The target is a bacterial flavodoxin-like domain-containing protein.

Target sequence: MNAIIIVHSLTGTTRKFADRIAGKMKEDGYSVSLTQIETDVPITSGSTRSCAKFSITNLPDITKYDLVLLGGPVWGFSASPVIIACINALGDLQGKKVLPFVTMGFPFKFMGGKPAIGLMSRNAAEKNATILPGFIVSKLFHDIKNDMDKAAVLISSLLKPTQWQNKNSIT

Starting nanobody, numbered sequentially along the chain: QVQLQESGGGLVQPGGSLRLSCAASGSVSSIYGTGWYRQPPGKQREWVATIIKDGGTYYADSVKGRFAISRDNAKNTVYLQMNDLKPEDTAVYYCNAPTGDDQSWGQGTQVTVSS

Backbone model:
Amino acid sequence: MNAIIIVHSLTGTTRKFADRIAGKMKEDGYSVSLTQIETDVPITSGSTRSCAKFSITNLPDITKYDLVLLGGPVWGFSASPVIIACINALGDLQGKKVLPFVTMGFPFKFMGGKPAIGLMSRNAAEKNATILPGFIVSKLFHDIKNDMDKAAVLISSLLKPTQWQNKNSIT
Amino acid sequence: QVQLQESGGGLVQPGGSLRLSCAASGSVSSIYGTGWYRQPPGKQREWVATIIKDGGTYYADSVKGRFAISRDNAKNTVYLQMNDLKPEDTAVYYCNAPTGDDQSWGQGTQVTVSS
Repeated sequence: MNAIIIVHSLTGTTRKFADRIAGKMKEDGYSVSLTQIETDVPITSGSTRSCAKFSITNLPDITKYDLVLLGGPVWGFSASPVIIACINALGDLQGKKVLPFVTMGFPFKFMGGKPAIGLMSRNAAEKNATILPGFIVSKLFHDIKNDMDKAAVLISSLLKPTQWQNKNSIT
Repeated sequence: QVQLQESGGGLVQPGGSLRLSCAASGSVSSIYGTGWYRQPPGKQREWVATIIKDGGTYYADSVKGRFAISRDNAKNTVYLQMNDLKPEDTAVYYCNAPTGDDQSWGQGTQVTVSS
């Protein structure tokens, strides 16, 4: 039951979501590692077509993890380029279950959240991952702490070994 | 950093019109979209309209056909044209511009629709 959470966070909001997911999963009996990815140069939400290239400086080894949770902010109605670069740098994800999650500043999921989840999921699926349902939390109009906690409960419940361990019925 | 400043509020009779302005300054290249929100007396802040970089516009059902959101990129300003104003449109109006997964609010401008 080894899970890793890999997060890109510039302002700390997505990191807070990752922390709440990790906390709930640990409470529910998961072994959870958390990595906030870093780049060799700062990357901001205004970075686009002509932005300087960057390298991820602390990409984790995911060999021992069956569950990979990937988080990033919604930038420009899409996923951050940093989390997309991370997914591509991880290499082959065969045998991994991937759960994308995002935080956003716009009030409605269609205003970037769903496109971001879609892009992250497609990139991970192209690496042979099994894609789990993604989660979107919006800062605007919400008690974002409460929404993060609700999402963490749902995520931990979704990932519980009972869905993946029919061996409990062997007896 | 993005700073937003609203203007154009005031007192108007029912059926009247106002145009609100939201001027942006600072790191305006990080803005993908700008929205108008309002807080009626004794109520929670509610969404009114949004305009995004590609020109897409979105409206709450309560204002469709009466309000129009627009943008002047040369001035880094977003406008809300409010026509056929009703007493229930009375509120403090705020603009908001998400920057990544964070956001910037203006200070608000009062709109009062009263006989």

Nothing here is measured at the bench: all structures and all effects on binding are computed predictions.

It seems from the prediction that the N96Q variant binds the target less strongly than the parent sequence, here the starting nanobody. N96, in CDR3, only grazes target L140, and with glutamine the complex cannot be modelled reliably. The amide is kept but reaches one carbon further, and so faint a contact does not explain the loss. N96 stays.

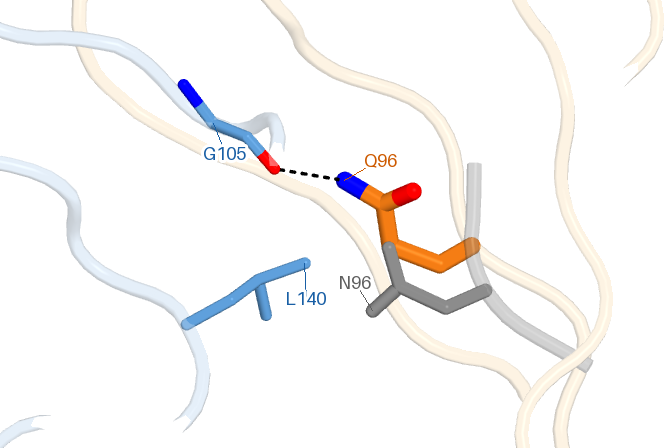
N96Q is shown near target G105 and L140, with the old side chain gray, the new one orange and target residues blue. Each close-up shows one of several predicted models, with close polar atoms joined by dashes; the text goes by what most predictions agree on, which may be fewer bonds.

Given I52K/D101E, the variant is expected to far surpass the parent sequence in binding the target. In CDR2, K52 rests against target F77 as the isoleucine did, presumably through its aliphatic stem. In CDR3, D101 hydrogen-bonds to target T11, T14 and T103. E101 keeps T11 and T14, trades T103 for S9, and adds bonds to the target backbone at L10, T11, G12 and T14, while its own backbone bonds to target T13 and K139. Binder Y32 also gains contacts with target S45, V74 and W75.

In flavodoxins, the loop corresponding to target S9 to T14 cradles a cofactor phosphate. Its hydroxyls and backbone amides plausibly suit a carboxylate with longer reach, although neither mutation is tested alone. This variant becomes the parent sequence.

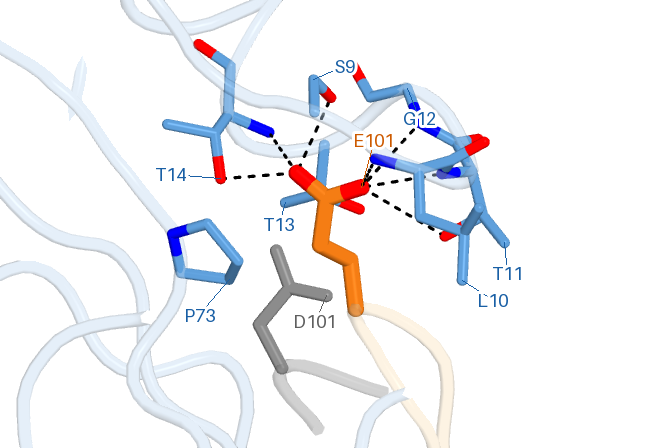
D101E is shown with target S9 to T14 and P73.

The predicted binding outcome for Y32G/Q103I, compared with the parent sequence, is a large loss. Y32, in CDR1, lies against target S45, W75, G76, F77 and F106 and hydrogen-bonds to the backbone of V74. Binder Q103, in CDR3, only brushes target G105, K139 and L140. The variant has no dependable placement on the target. Removing the ring may cost packing, but the two effects cannot be separated, and the pair is dropped.

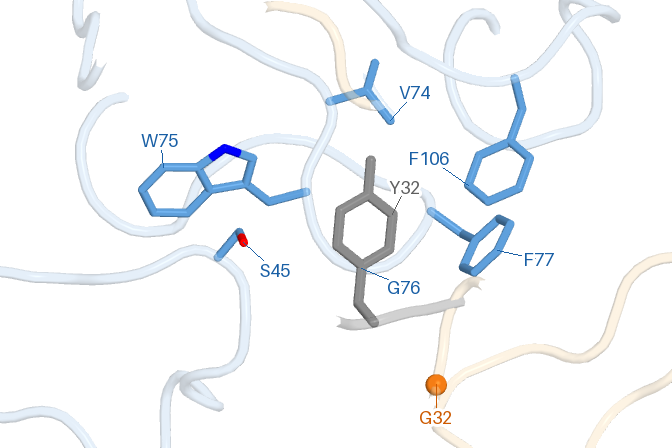
Y32G is shown laid onto the parent's pose, near target S45, V74 to F77 and F106.

In the model, the S30G/P98I variant appears to bind much less strongly than the parent sequence. The backbone of S30, in CDR1, hydrogen-bonds to target S45, and P98, in CDR3, sits against target G105 and F106. No trustworthy complex emerges with the new residues. Both mutations allow the backbone more freedom, so loosening two loops at once is one possible cause. The parent sequence is unchanged.

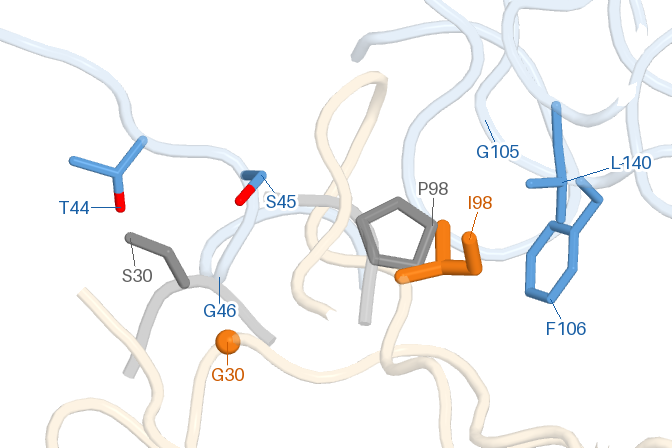
S30G/P98I is shown near target T44 to G46, G105, F106 and L140.

With T99R/Q103I, the variant is expected to fall far short of the parent sequence in binding. Both CDR3 positions make only light contact in the parent, T99 with target S45 and Q103 with target G105, K139 and L140. The variant's position is too uncertain to read new contacts. A long, positive arginine might disturb the loop that presents E101, but the old contacts do not settle this. The pair is not kept.

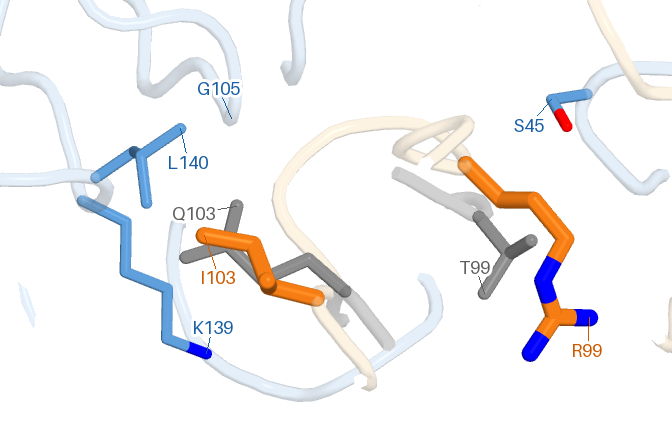
T99R/Q103I is shown near target S45, G105, K139 and L140.

For G33I, the computed outcome relative to the parent sequence is a large loss of binding. G33, in CDR1, skims target F77 and F106, and the isoleucine variant finds no convincing fit. A hydrophobic side chain might look suited to these rings, but there may be no room for one, or the loop may need a backbone shape that favors glycine. G33 stays.

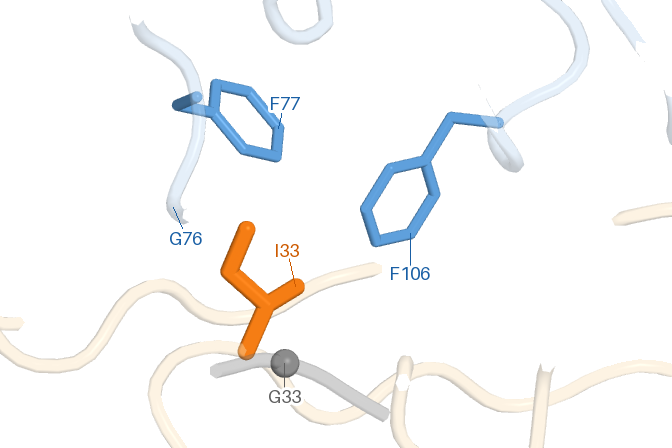
G33I is shown beside target G76, F77 and F106.

The Y32T/E101D variant seems, by prediction, to bind less strongly than the parent sequence. Of the broad patch covered by Y32, threonine reaches only target G76. D101 still hydrogen-bonds to target T11 and T14, but loses S9 and the backbone of L10, T11 and G12. The shorter acid apparently engages less of the loop, though the loss may come from either mutation. Neither is carried forward.

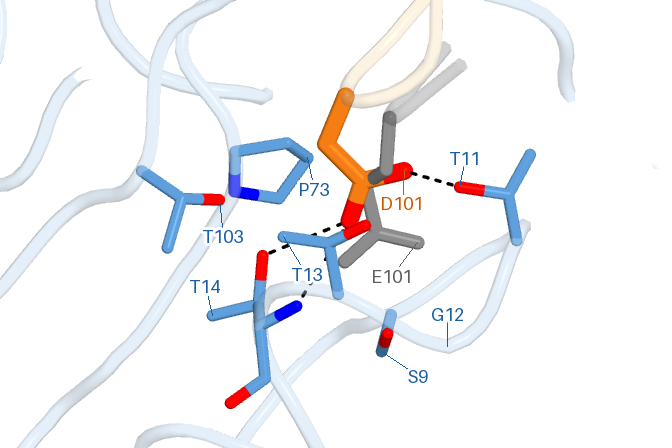
E101D is shown with target S9, T11 to T14, P73 and T103.

Given K53Q/E101Q, binding is expected to fall well below that of the parent sequence. K53, in CDR2, hydrogen-bonds to the backbone of target G46, and E101 is bonded throughout the target's S9 to T14 loop. The variant cannot be placed with confidence. Glutamine has glutamate's length but no charge, and swaps an acceptor oxygen for a donor group, probably a poor match for a pocket of donors. K53Q may also contribute, and both are discarded.

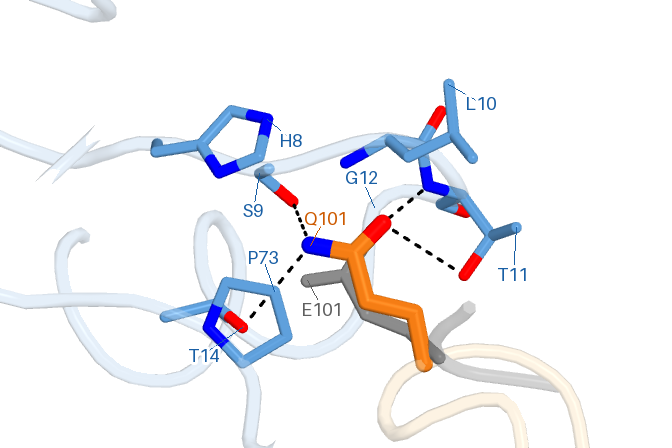
E101Q is shown near target H8 to G12, T14 and P73.

Against the parent sequence, the modelled binding outcome for S29Q/E101Q is a large loss. S29, in CDR1, has only a glancing contact with target G46, whereas E101 carries a hydrogen-bond network. Again no reliable complex forms. Two different pairs containing E101Q now fare alike, which points toward the missing charge without isolating it. The parent sequence stands.

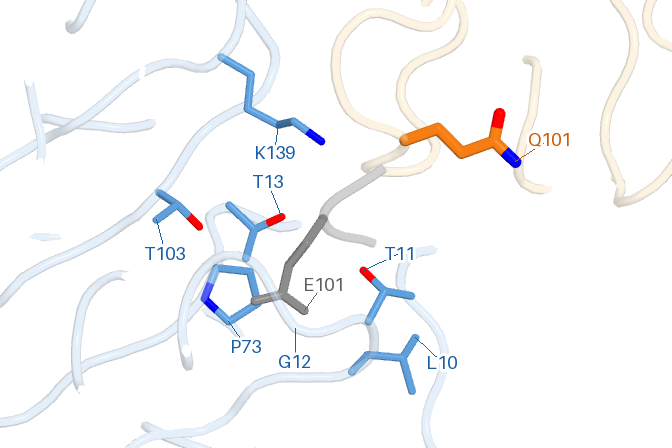
E101Q is shown laid onto the parent's pose, near target L10 to T13, P73, T103 and K139.

It seems from the model that the Y32G/P98I variant binds more strongly than the parent sequence. G32 gives up the tyrosine's packing and hydrogen bond, staying just within reach of target G76, F77 and F106. I98 lies against target G105 and F106, as the proline did. Elsewhere, binder Y58 moves from target M111 to F77, and E101 regains target T103 while letting go of S9 and the loop's backbone. Binder S30 loses its bond to target S45, and binder T50 loses target F106.

Each mutation appeared earlier in a pair that fared much worse, so context matters. Perhaps removing the ring lets the interface resettle around the isoleucine, but the contacts alone do not explain the gain. This variant is the new parent sequence.

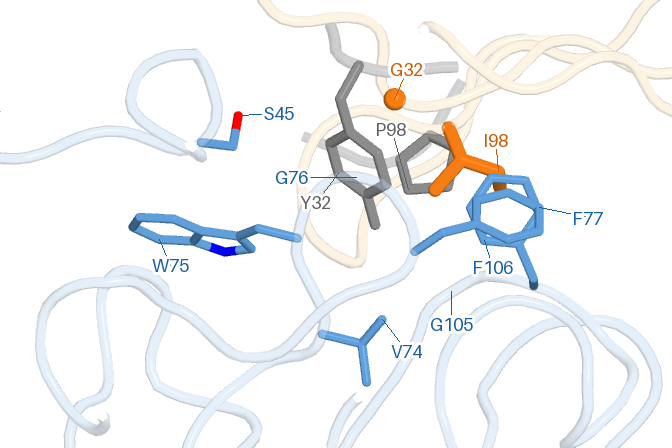
Y32G/P98I is shown with target S45, V74 to F77, G105 and F106.

Carrying E101F/D102H, the variant is expected to bind far less well than the parent sequence. E101 hydrogen-bonds to target T11, T14 and T103, and its CDR3 neighbor D102 forms a salt bridge with target K139. The variant has no credible bound arrangement. Phenylalanine cannot replace those bonds and histidine lacks the negative charge, so the loss plausibly reflects removing both acids. Both acids stay.

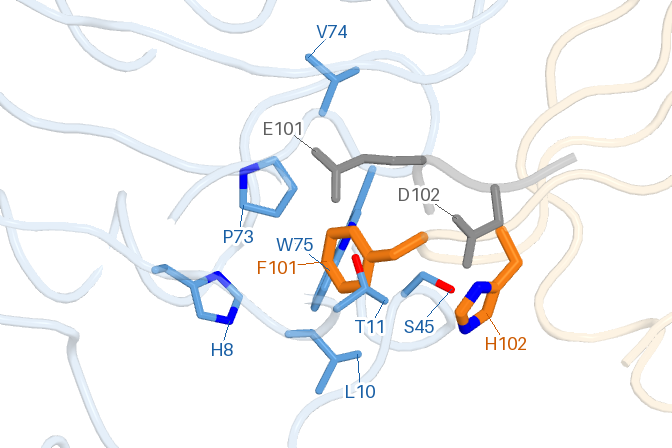
E101F/D102H is shown laid onto the parent's pose, near target H8, L10, T11, S45 and P73 to W75.

The predicted outcome for N96S/E101N is a large loss of binding relative to the parent sequence. N96 has only its marginal contact with target L140, while E101 is held by the target's threonines. The model cannot settle on a complex. Asparagine is both shorter than glutamate and neutral, consistent with a need for charge here, but N96 is sensitive to change too and may share the blame. Neither mutation is kept.

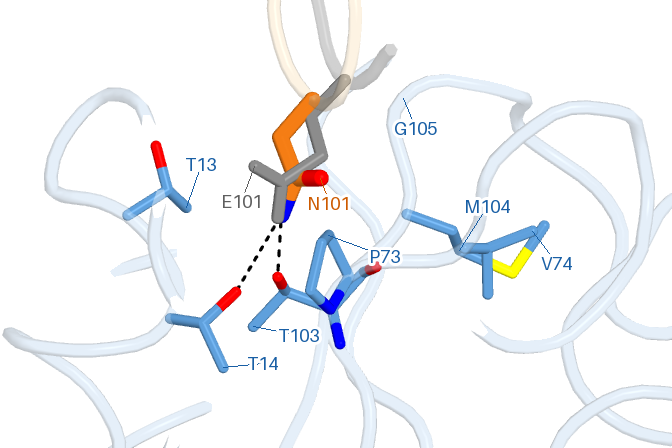
E101N is shown near target T13, T14, P73, V74 and T103 to G105.

The K53H/Q103W variant appears in the prediction to bind about as strongly as the parent sequence. K53 by now only grazes target G46, and H53 leans on target R49 instead. Binder Q103 meets target L140, and tryptophan spreads further to G105 and K139. E101 adds a backbone bond to target K139, and binder W105 reaches target F141. These positions evidently tolerate rings, but the added contacts bring no clear advantage, so the parent sequence remains.

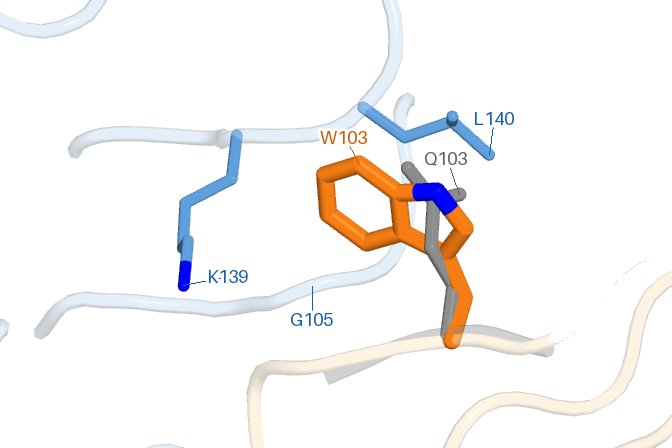
Q103W is shown with target G105, K139 and L140.

Given G33Y/G100L, the variant is expected to trail far behind the parent sequence in binding. G33 sits close to target F106, and G100, in CDR3, lightly touches target S45, V74, W75 and G105. With side chains added, no reliable placement is found. As with G33I, crowding or backbone strain is a reasonable inference, though the share due to G100L is unknown. Both glycines stay.

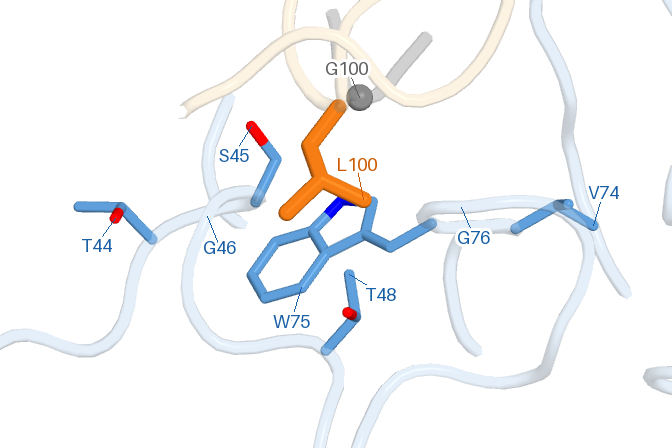
G100L is shown laid onto the parent's pose, near target T44 to G46, T48 and V74 to G76.

With the parent sequence as the reference, the computed binding outcome for G32D/D102G is a large loss. G32 borders target G76, F77 and F106, and D102 pairs with target K139. The variant's pose is unresolved. It brings a charge to a largely nonpolar patch while removing the acid from a salt bridge, and either could be costly. The pair is dropped.

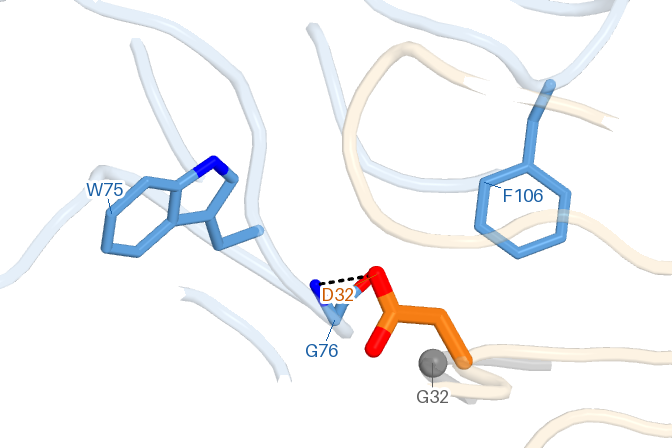
G32D is shown near target W75, G76 and F106.

It seems that the S29N variant is predicted to bind about as strongly as the parent sequence. Serine and asparagine both make only a faint contact with target G46. One small polar residue probably serves as well as another at this edge of the interface, and S29 is retained.

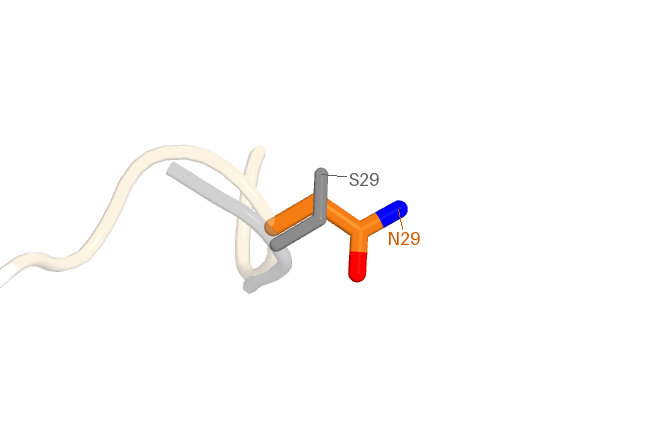
S29N is shown, with no target residue close enough to be drawn.

Given Q103I, the variant is expected to surpass the parent sequence in binding the target. Binder I103 rests against target L140, just as the glutamine did, so the likely benefit is a better match between two aliphatic side chains. Tested alone, the mutation earns the credit on this parent. Its earlier pairings may have suffered from the partner mutation or the different background. It is carried forward.

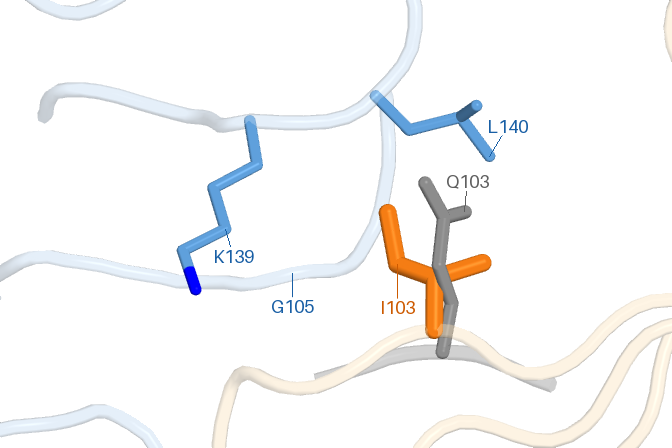
Q103I is shown with target G105, K139 and L140.

The best design carries Y32G/I52K/P98I/D101E/Q103I. It has a confidently modelled interface and is predicted to bind far better than the starting nanobody.

Final sequence: QVQLQESGGGLVQPGGSLRLSCAASGSVSSIGGTGWYRQPPGKQREWVATIKKDGGTYYADSVKGRFAISRDNAKNTVYLQMNDLKPEDTAVYYCNAITGEDISWGQGTQVTVSS

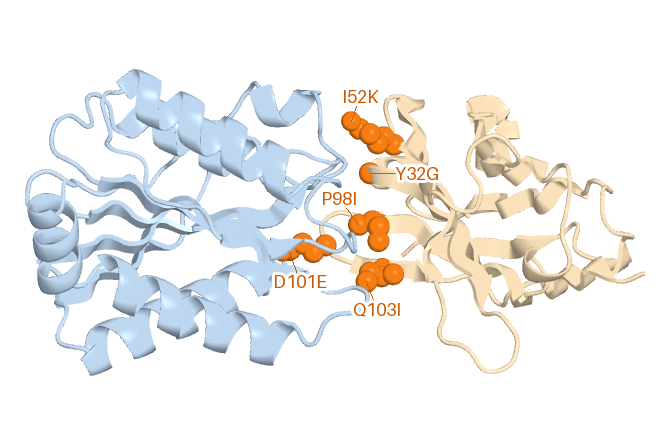
The whole final complex is shown with the target pale blue, the binder pale orange and side chains that differ from the start as orange spheres.

The predictions favor a binder with two acids in CDR3: glutamate at 101, hydrogen-bonded to target T11, T14 and T103, and aspartate at 102, paired with target K139. Around them, they favor nonpolar contact. Binder I98 meets target G105 and F106, while binder I103, with framework Y37 and W105, covers target L140. Y37 also reaches target F141, and framework W47 meets target F108 and M111. In CDR2, K52 and Y58 lie against target F77, with Y58 extending to F110.

The predictions also favor keeping N96 and the glycines at binder 33 and 100, the latter bonding through its backbone to target S45. Glycine at binder 32 is favored in combination with I98. They argue against neutral residues at 101, losing the acid at 102, bulk at 33 or 100, an acid at 32 and arginine at 99, though most of these warnings come from paired mutations whose separate effects remain uncertain.